# Designing a minibinder against ribosomal protein uL5

The target is the large ribosomal subunit protein uL5, from Bacteria.

Target sequence: MTRLENIYREKVVPVLQKEFNYDSSMQVPGIVKVSLNIGLGAASQNNKLMEEALKELTVIAGQKAVVTRAKKSIASFKLREGMPIGCRVTLRKERMWDFLDKLINFALPRVRDFRGVPDRGFDGRGNFTLGIKEHAIFPEMEADRVENPKGMNITIVTTATTDKEGKLLLDQLGMPFRK

Starting binder sequence: SDPEVEYLMEQLQRAYAAGKLEEAKEYIQELMKYLLRNRIDDDELWDLADYMQAMIEEEEEEEDDN

Folding the sequences together gives this model.
Amino acid sequence: MTRLENIYREKVVPVLQKEFNYDSSMQVPGIVKVSLNIGLGAASQNNKLMEEALKELTVIAGQKAVVTRAKKSIASFKLREGMPIGCRVTLRKERMWDFLDKLINFALPRVRDFRGVPDRGFDGRGNFTLGIKEHAIFPEMEADRVENPKGMNITIVTTATTDKEGKLLLDQLGMPFRK
Amino acid sequence: SDPEVEYLMEQLQRAYAAGKLEEAKEYIQELMKYLLRNRIDDDELWDLADYMQAMIEEEEEEEDDN
């Protein structure tokens, strides 16, 4: 069991039970998965940049990433069916907890002028999306060798039913929310 | 087939085509939140939304840089 999962079970669960008066630990919100997406936009047509993004996302996630492709055409975005559009990886269980620990404790503190994570990323049901501007904040990236900074969306899917529950869950795991 | 998804997609495309990048950003964020909130497990639609968000952000940066 990873460090952060131990913290969840031993410290976060009791806090959530007390705050929301759950009858059993089975009712306490947990984390289902973490999805990582690099959307390349126009750069998706550059094979070199796509291969670079796949490699980098795979290293960051600790699991092989896949190319994402358009399933329909959208003329206003100059998109044809079948075109590559980005890359994705979905993390669960142990790899998910390892990634969350790295994100919270190693990557986010490296954000330039970091002032906390805004809470606007909640979806109304306790799921949270965090956007980062530069993937170079992850320790696996050699910052002085990163030629093409890439943005990343990190989506944390929970079993919470409200944003209040989801925020306390993530806050107790160490997510540094802006006050 | 989901009418709210179709509505948000239509509004997103219209705002982007008109160069209203802030409005397009609001629609893409609303679409993504809607998909999560309603547990719509459609990886293809999610991947498309992520691409469109990146396109909007790229065009926004180009306007700043000239």

Every interface and every change in binding described here comes from a computer model, not from a laboratory measurement, so whether any of these designs really binds is unknown.

## Phenylalanine in place of Tyr51

The first variant puts phenylalanine in place of Tyr51, on the binder's third helix, and is predicted to be neutral. In the parent, the tyrosine packs against the target's Gly41, Leu79 and Ile85, and its side chain hydrogen-bonds to the backbone of the target's Phe77. Phenylalanine keeps the packing and loses the hydrogen bond. The likely reading is that the aromatic ring matters more here than the hydroxyl. The parent keeps Tyr51.

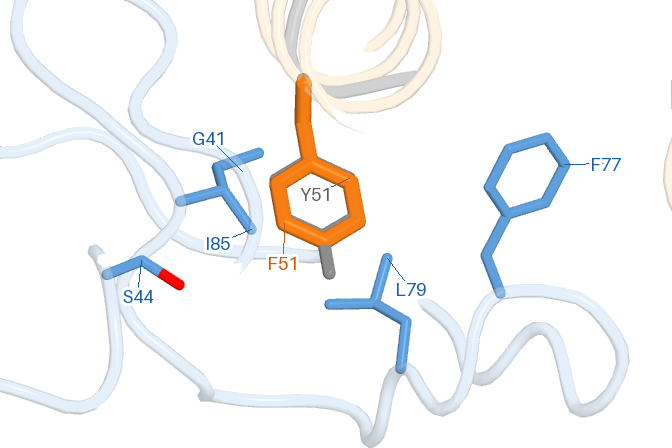
Phenylalanine in place of the binder's Tyr51 (old side chain gray, new one orange), with the target's Gly41, Ser44, Phe77, Leu79 and Ile85 in blue. These views use one predicted model apiece and draw its polar contacts as dashes; the text counts only contacts that most of the models share.

## Serine in place of Ala54

Serine in place of Ala54, one turn further along the third helix, is predicted to be beneficial. The alanine rests on the target's Gly39 and can do little more. Serine keeps that contact, and its side chain adds a hydrogen bond to the backbone of the target's Gly41. The binder's Trp46 also comes to pack on the target's Thr155. A small polar group probably suits this strand edge because it can bond to exposed backbone without needing much room. Ser54 is carried forward in the new parent.

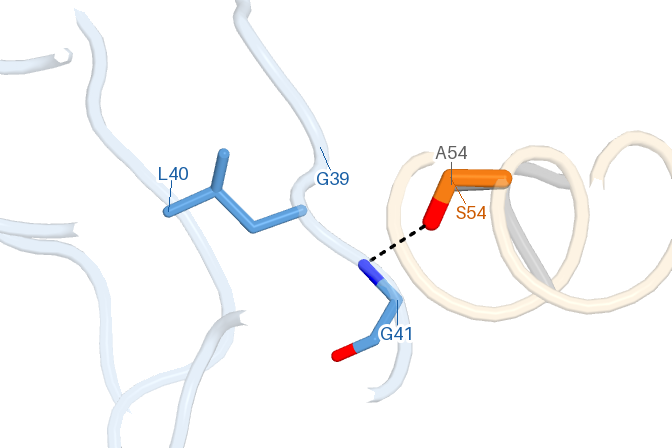
Serine in place of the binder's Ala54, with the target's Gly39, Leu40 and Gly41.

## Lysine in place of Arg39, with isoleucine in place of Leu48

This variant carries two mutations, one in the loop before the third helix and one on that helix, and together they are predicted to be deleterious. Arg39 packs on the target's Arg125 despite their like charge; Lys39 makes no lasting contact. Ile48 keeps Leu48's packing on the target's Ile74 and adds Phe77 and Leu79. Around them, the binder's Tyr16 loses the target's Ser76, Asp50 loses Asn37, and Ser54 switches its hydrogen bond from the backbone of Gly41 to that of Gly39. The branched isoleucine may disturb its neighbors, but the pair can't be separated here. Neither mutation is kept.

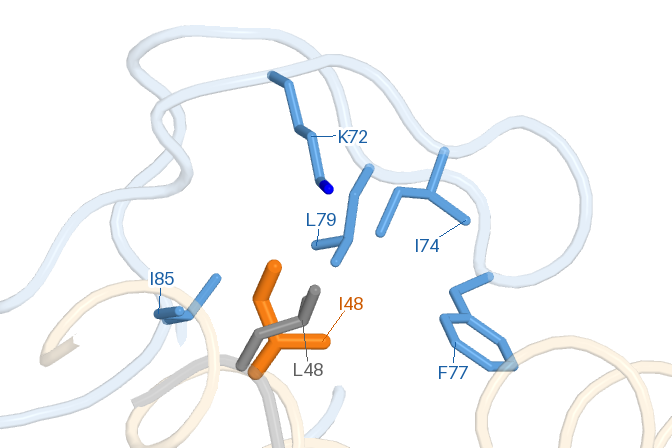
Isoleucine in place of the binder's Leu48, with the target's Lys72, Ile74, Phe77, Leu79 and Ile85.

## Alanine in place of Glu44, with valine in place of Asp50

Here two acidic residues on the third helix become small and nonpolar, and computed binding goes up. That is surprising from the contacts alone. Glu44 gives up a salt bridge with the target's Lys71, though Ala44 still packs on that residue. Asp50 gives up side-chain hydrogen bonds to the backbone of Gly39 and to Asn153, while Val50 still packs on Asn37. One possible reason is that burying a charged group costs it its water, which its polar contacts may not repay. Which of the two mutations helps is unknown, and both enter the new parent.

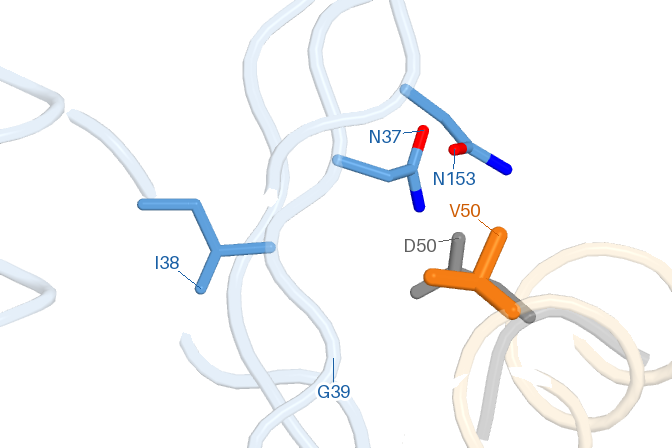
Valine in place of the binder's Asp50, with the target's Asn37, Ile38, Gly39 and Asn153.

## Histidine in place of Lys33

Histidine in place of Lys33, on the second helix, is predicted to be neutral. The lysine side chain hydrogen-bonds to the backbone of the target's Arg120 and packs on Asp123. Histidine keeps only the packing on Asp123. The lost hydrogen bond therefore seems to be worth little in the model, perhaps because a flexible lysine holds it loosely. The parent keeps Lys33.

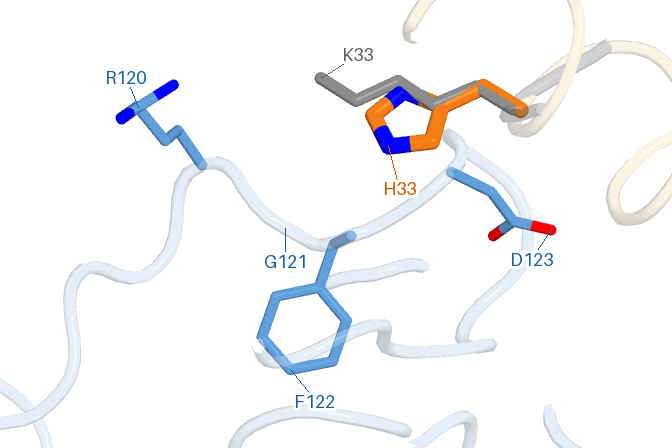
Histidine in place of the binder's Lys33, with the target's Arg120, Gly121, Phe122 and Asp123.

## Tryptophan in place of Gln13

Tryptophan in place of Gln13, on the first helix, is predicted to be deleterious. Glutamine packs on the target's Ile74 and hydrogen-bonds to Ser76. Tryptophan loses both and packs on Phe77 instead, a surface that the binder's Leu12 and Met55 were already using. Those two residues lose their contact with Phe77, and the binder's Tyr16 loses Ser76. The new side chain is probably too large for the space, displacing good contacts to make its own. Gln13 stays in the parent.

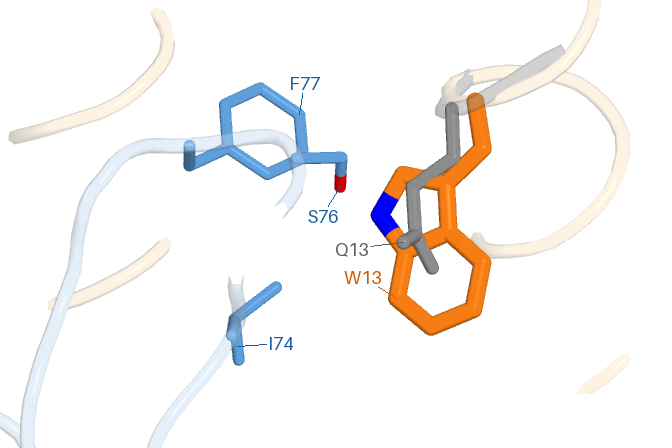
Tryptophan in place of the binder's Gln13, with the target's Ile74, Ser76 and Phe77.

## Serine in place of Arg39, with asparagine in place of Trp46

This pair of mutations, in the loop and at the start of the third helix, leaves computed binding about where it was. Ser39 no longer reaches the target's Arg125, and Asn46 swaps Trp46's packing on Thr155 for a slight touch on Asn37. Elsewhere, the binder's Arg37 packs on Arg125, Leu48 on Lys72 and Met52 on Ile74. These gains may make up for the losses, though two opposing effects could also be hiding in the pair. Neither mutation is carried forward.

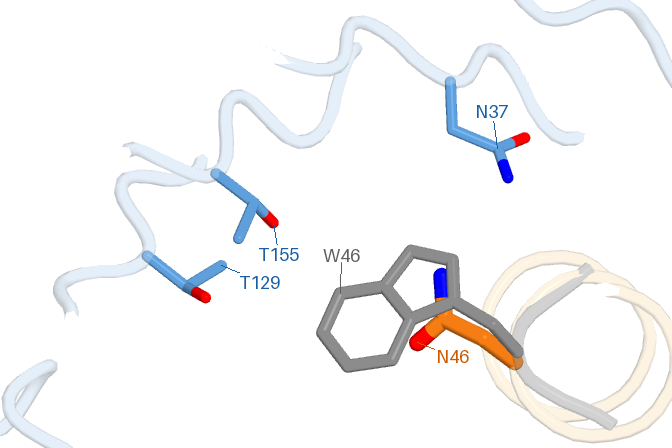
Asparagine in place of the binder's Trp46, with the target's Asn37, Thr129 and Thr155.

## Aspartate in place of Glu58

Aspartate in place of Glu58, toward the end of the third helix, is predicted to be neutral. The glutamate packs on the target's Gly41, and its side chain hydrogen-bonds to the backbone of Ala42. Aspartate has the same charge on a shorter side chain, and it only grazes Leu40, Gly41 and Ala42. The hydrogen bond disappears without a predicted penalty, so this contact appears to add little. Glu58 remains.

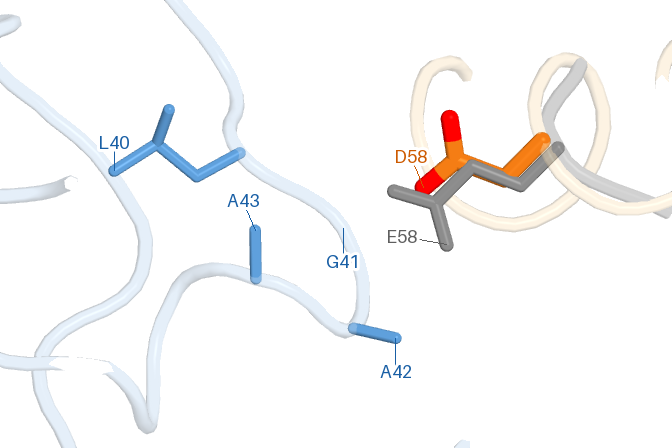
Aspartate in place of the binder's Glu58, with the target's Leu40, Gly41, Ala42 and Ala43.

## Alanine in place of Gln13

Alanine in place of Gln13 is predicted to be deleterious. This small side chain crowds nothing, but it also leaves the target's Ile74 uncovered and cannot hydrogen-bond to Ser76, which it now meets only weakly. Taken with the tryptophan variant, this suggests that the position needs a side chain of middling size that can both pack and hydrogen-bond. The parent keeps Gln13.

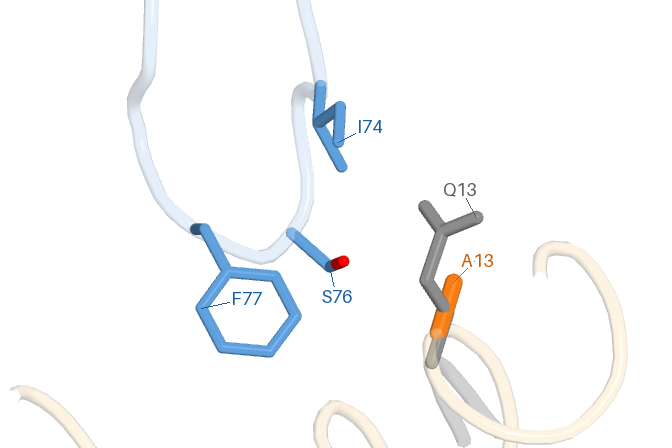
Alanine in place of the binder's Gln13, with the target's Ile74, Ser76 and Phe77.

## Asparagine in place of Gln29

Asparagine in place of Gln29, on the second helix, is predicted to be neutral. Neither side chain makes a lasting contact with the target, and the two are chemically alike, differing mainly in length. With nothing gained or lost at the interface, an unchanged prediction is what one would expect. Gln29 stays.

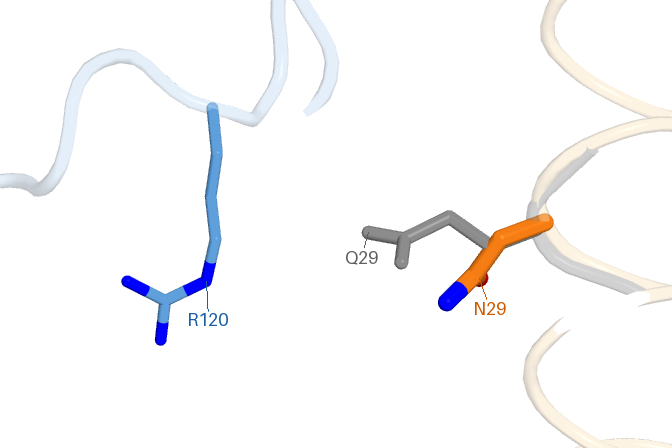
Asparagine in place of the binder's Gln29, with the target's Arg120.

## Phenylalanine in place of Arg37, with tyrosine in place of Trp46

Two aromatic residues go in together, one on the second helix and one on the third, and computed binding goes down. The backbone at position 37 still hydrogen-bonds to the target's Asp123 and Arg125. What goes is the bond from the arginine side chain to the backbone of Asp123; Phe37 packs on Asp123, Gly124 and Arg125 instead. Tyr46 trades packing on Thr155 for a hydrogen bond to it, and the binder's Asp42 gains a salt bridge with Lys71. A plausible cause is the loss of a positive, hydrogen-bonding side chain beside the acidic Asp123, but the pair leaves this unproven. Both mutations are dropped.

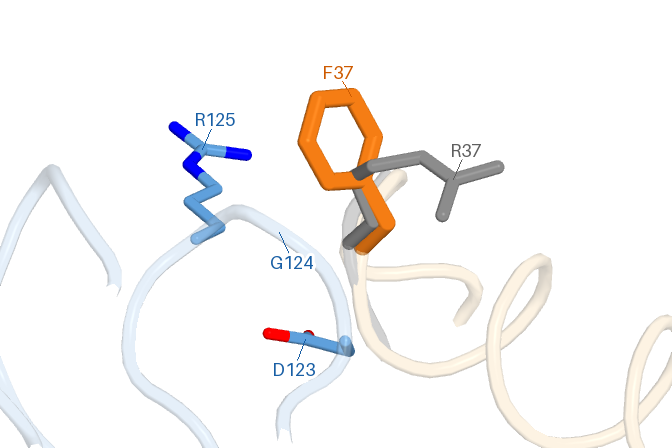
Phenylalanine in place of the binder's Arg37, with the target's Asp123, Gly124 and Arg125.

## Histidine in place of Trp46

Histidine in place of Trp46, now changed on its own, is predicted to be neutral. The tryptophan packs on the target's Thr155, whereas the smaller histidine only brushes Asn37 and Thr155. Met9, on the binder's first helix, picks up packing on Ile74. The large indole ring seems to earn little at this spot, where its contact with the target is limited. Trp46 is retained all the same.

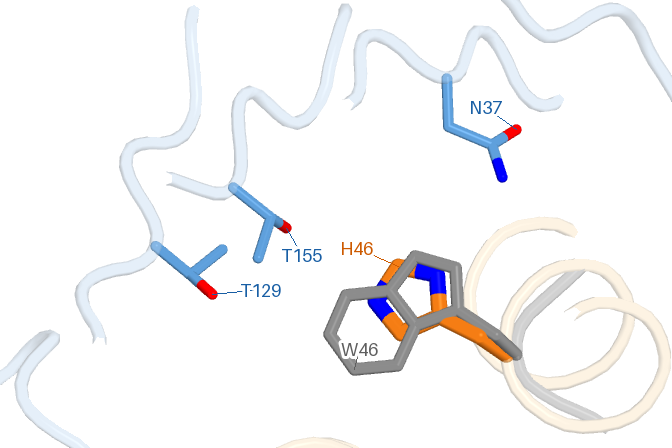
Histidine in place of the binder's Trp46, with the target's Asn37, Thr129 and Thr155.

## Phenylalanine in place of Tyr51, in the current parent

The mutation from the first variant returns in a parent that now carries Ser54, Ala44 and Val50, and it is again predicted to be neutral. In this parent, Tyr51 no longer hydrogen-bonds to the backbone of Phe77. Both side chains pack on the target's Gly41, Leu79 and Ile85, so the listed contacts are identical. The ring again looks like the part that counts. Tyr51 stays.

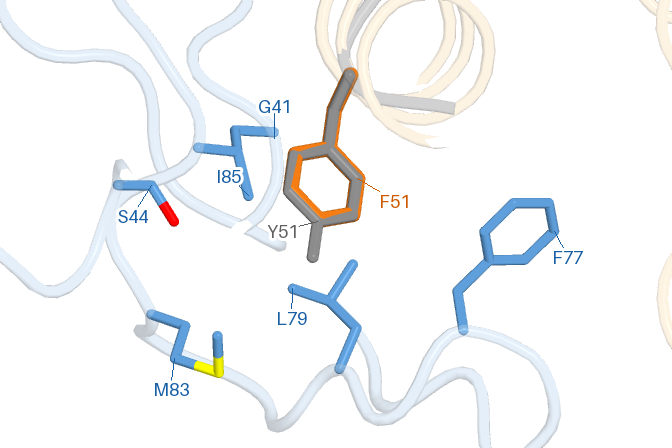
Phenylalanine in place of the binder's Tyr51 in the later parent, with the target's Gly41, Ser44, Phe77, Leu79, Met83 and Ile85.

## Lysine in place of Glu58

Lysine in place of Glu58 reverses the charge, yet it is predicted to be neutral. The glutamate's packing on Gly41 and its hydrogen bond to the backbone of Ala42 both vanish, and the lysine finds no lasting contact. The backbone of the binder's Leu36 gains a hydrogen bond to the target's Asn127. As with aspartate, losing the contacts at this position costs nothing noticeable in the model. The parent keeps Glu58.

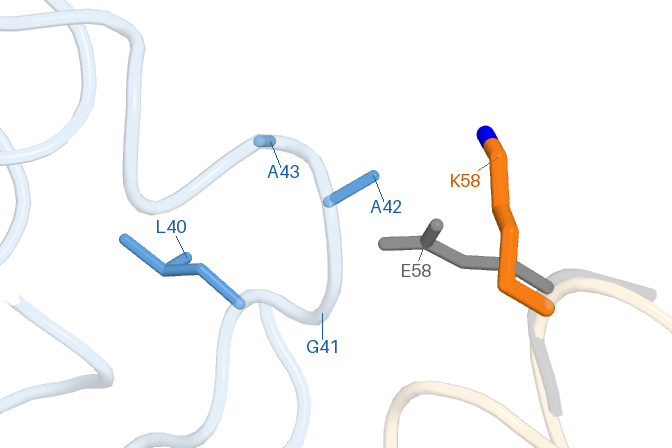
Lysine in place of the binder's Glu58, with the target's Leu40, Gly41, Ala42 and Ala43.

## Alanine in place of Leu12, with glutamate in place of Arg39

This pair, on the first helix and in the loop, is predicted to be neutral. Ala12 is too short to do more than graze the target's Phe77, where Leu12 packs. Glu39 replaces a like-charge approach to Arg125 with a salt bridge. The binder's Gln13 moves onto Phe77 and loses its hydrogen bond to Ser76, while Leu48 gains Lys72. The better charge match may offset the lost packing, but only separate variants could show that. Neither mutation is kept.

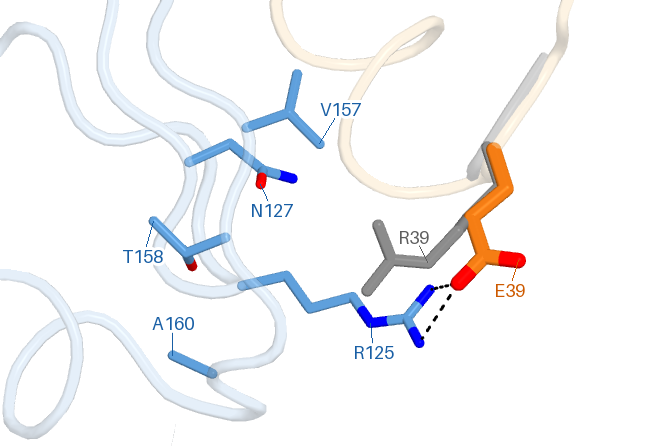
Glutamate in place of the binder's Arg39, with the target's Arg125, Asn127, Val157, Thr158 and Ala160.

## Tryptophan in place of Tyr51

Tryptophan in place of Tyr51 is predicted to be beneficial. It keeps the tyrosine's packing on the target's Gly41, Leu79 and Ile85, adds Phe77, and makes a side-chain hydrogen bond to the backbone of Gly41. The binder's Gln53 loses its hydrogen bond to Asn153, apparently a small price. The wider aromatic surface probably covers more of this largely nonpolar patch. Trp51 joins Ser54, Ala44 and Val50 in the new parent.

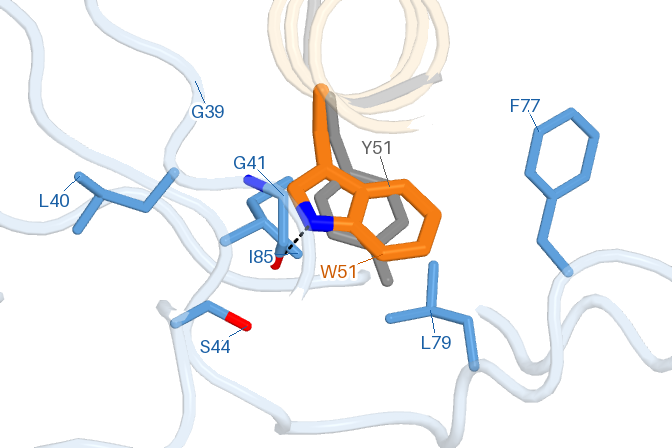
Tryptophan in place of the binder's Tyr51, with the target's Gly39, Leu40, Gly41, Ser44, Phe77, Leu79 and Ile85.

## Methionine in place of Tyr16

Methionine in place of Tyr16, on the first helix, is predicted to be deleterious. Tyrosine packs on both Ser76 and Phe77 of the target; methionine holds only Phe77. The binder's Gln53 regains its hydrogen bond to Asn153, which does not rescue the prediction. A flexible, nonaromatic chain is probably a poorer partner for this surface than a flat ring. Tyr16 stays.

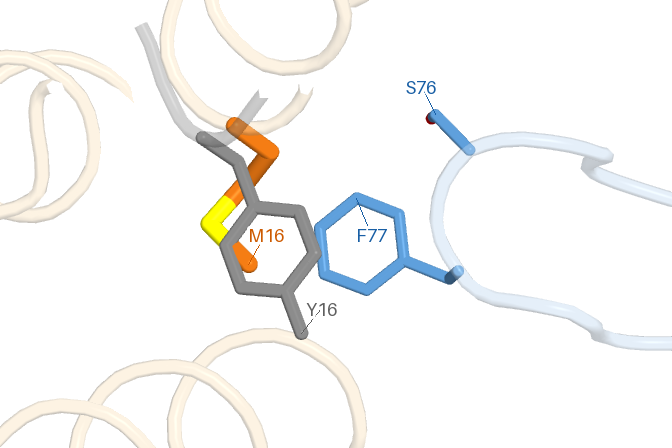
Methionine in place of the binder's Tyr16, with the target's Ser76 and Phe77.

## Methionine in place of Trp46

Methionine in place of Trp46 is predicted to be neutral. It loses the packing on the target's Thr155 and settles on nothing else. The binder's Asp47 stops packing on Arg88, while Leu48 gains Lys72, Met52 gains Ile74 and Gln53 gains a hydrogen bond to Asn153. These shifts may balance out. Trp46 is kept.

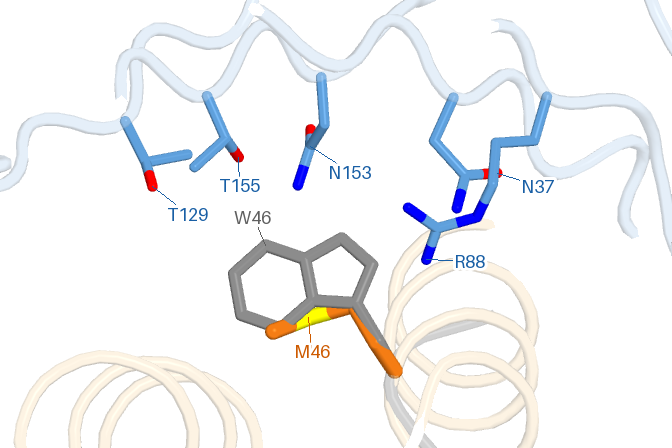
Methionine in place of the binder's Trp46, with the target's Asn37, Arg88, Thr129, Asn153 and Thr155.

## The best design

The best design is the parent carrying Ala44, Val50, Trp51 and Ser54. Its predicted binding is far better than that of the starting design, and the model is confident of its interface.

Final binder sequence: SDPEVEYLMEQLQRAYAAGKLEEAKEYIQELMKYLLRNRIDDDALWDLAVWMQSMIEEEEEEEDDN

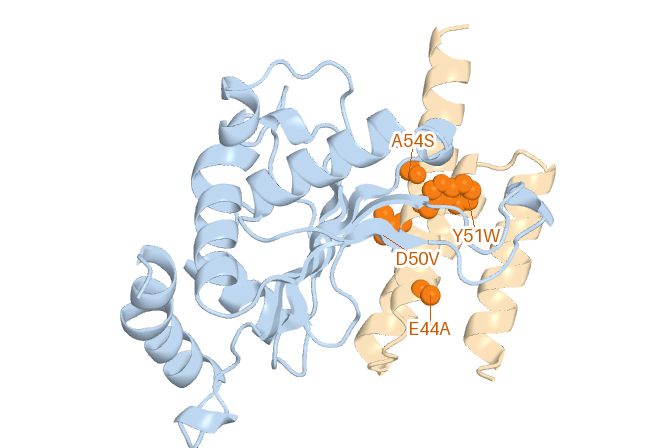
The whole final complex, with the target in pale blue, the binder in pale orange, and the side chains that differ from the start as orange spheres.

## What this target wants from a binder

The predictions favor a binder whose third helix lays a broad aromatic residue over the target's Gly41, Phe77, Leu79 and Ile85. At position 51, tyrosine and phenylalanine are equivalent, and tryptophan is better. Beside it, position 54 favors a small hydroxyl side chain that can reach the backbone of the target's Gly41.

On the first helix, position 13 favors glutamine, which fits Ile74 and Ser76; alanine does too little there and tryptophan too much. Position 16 favors tyrosine over methionine against Ser76 and Phe77.

Other preferences are less certain. Small nonpolar side chains at positions 44 and 50 are favored as a pair, with the credit undivided. Arg37 looks worth keeping beside Asp123: its replacement came with a change at Trp46, a position that accepts histidine or methionine alone without loss. Leu48 also looks safer than isoleucine, though that was tested only alongside a change at Arg39. The binder's Asp43 and Asp47 form salt bridges with the target's Arg88, but neither was varied.

Positions 29, 33, 46 and 58 tolerate the substitutions tried, so they offer room for changes made for other reasons. Arg39 is probably similar, since serine and glutamate there each sat in a neutral pair.

The things to avoid are overfilling the space around Phe77, trimming the side chains that cover Ile74 and Ser76, and assuming that every polar contact helps. Several hydrogen bonds disappear here at no predicted cost, and one pair of mutations improves the prediction while giving up a salt bridge.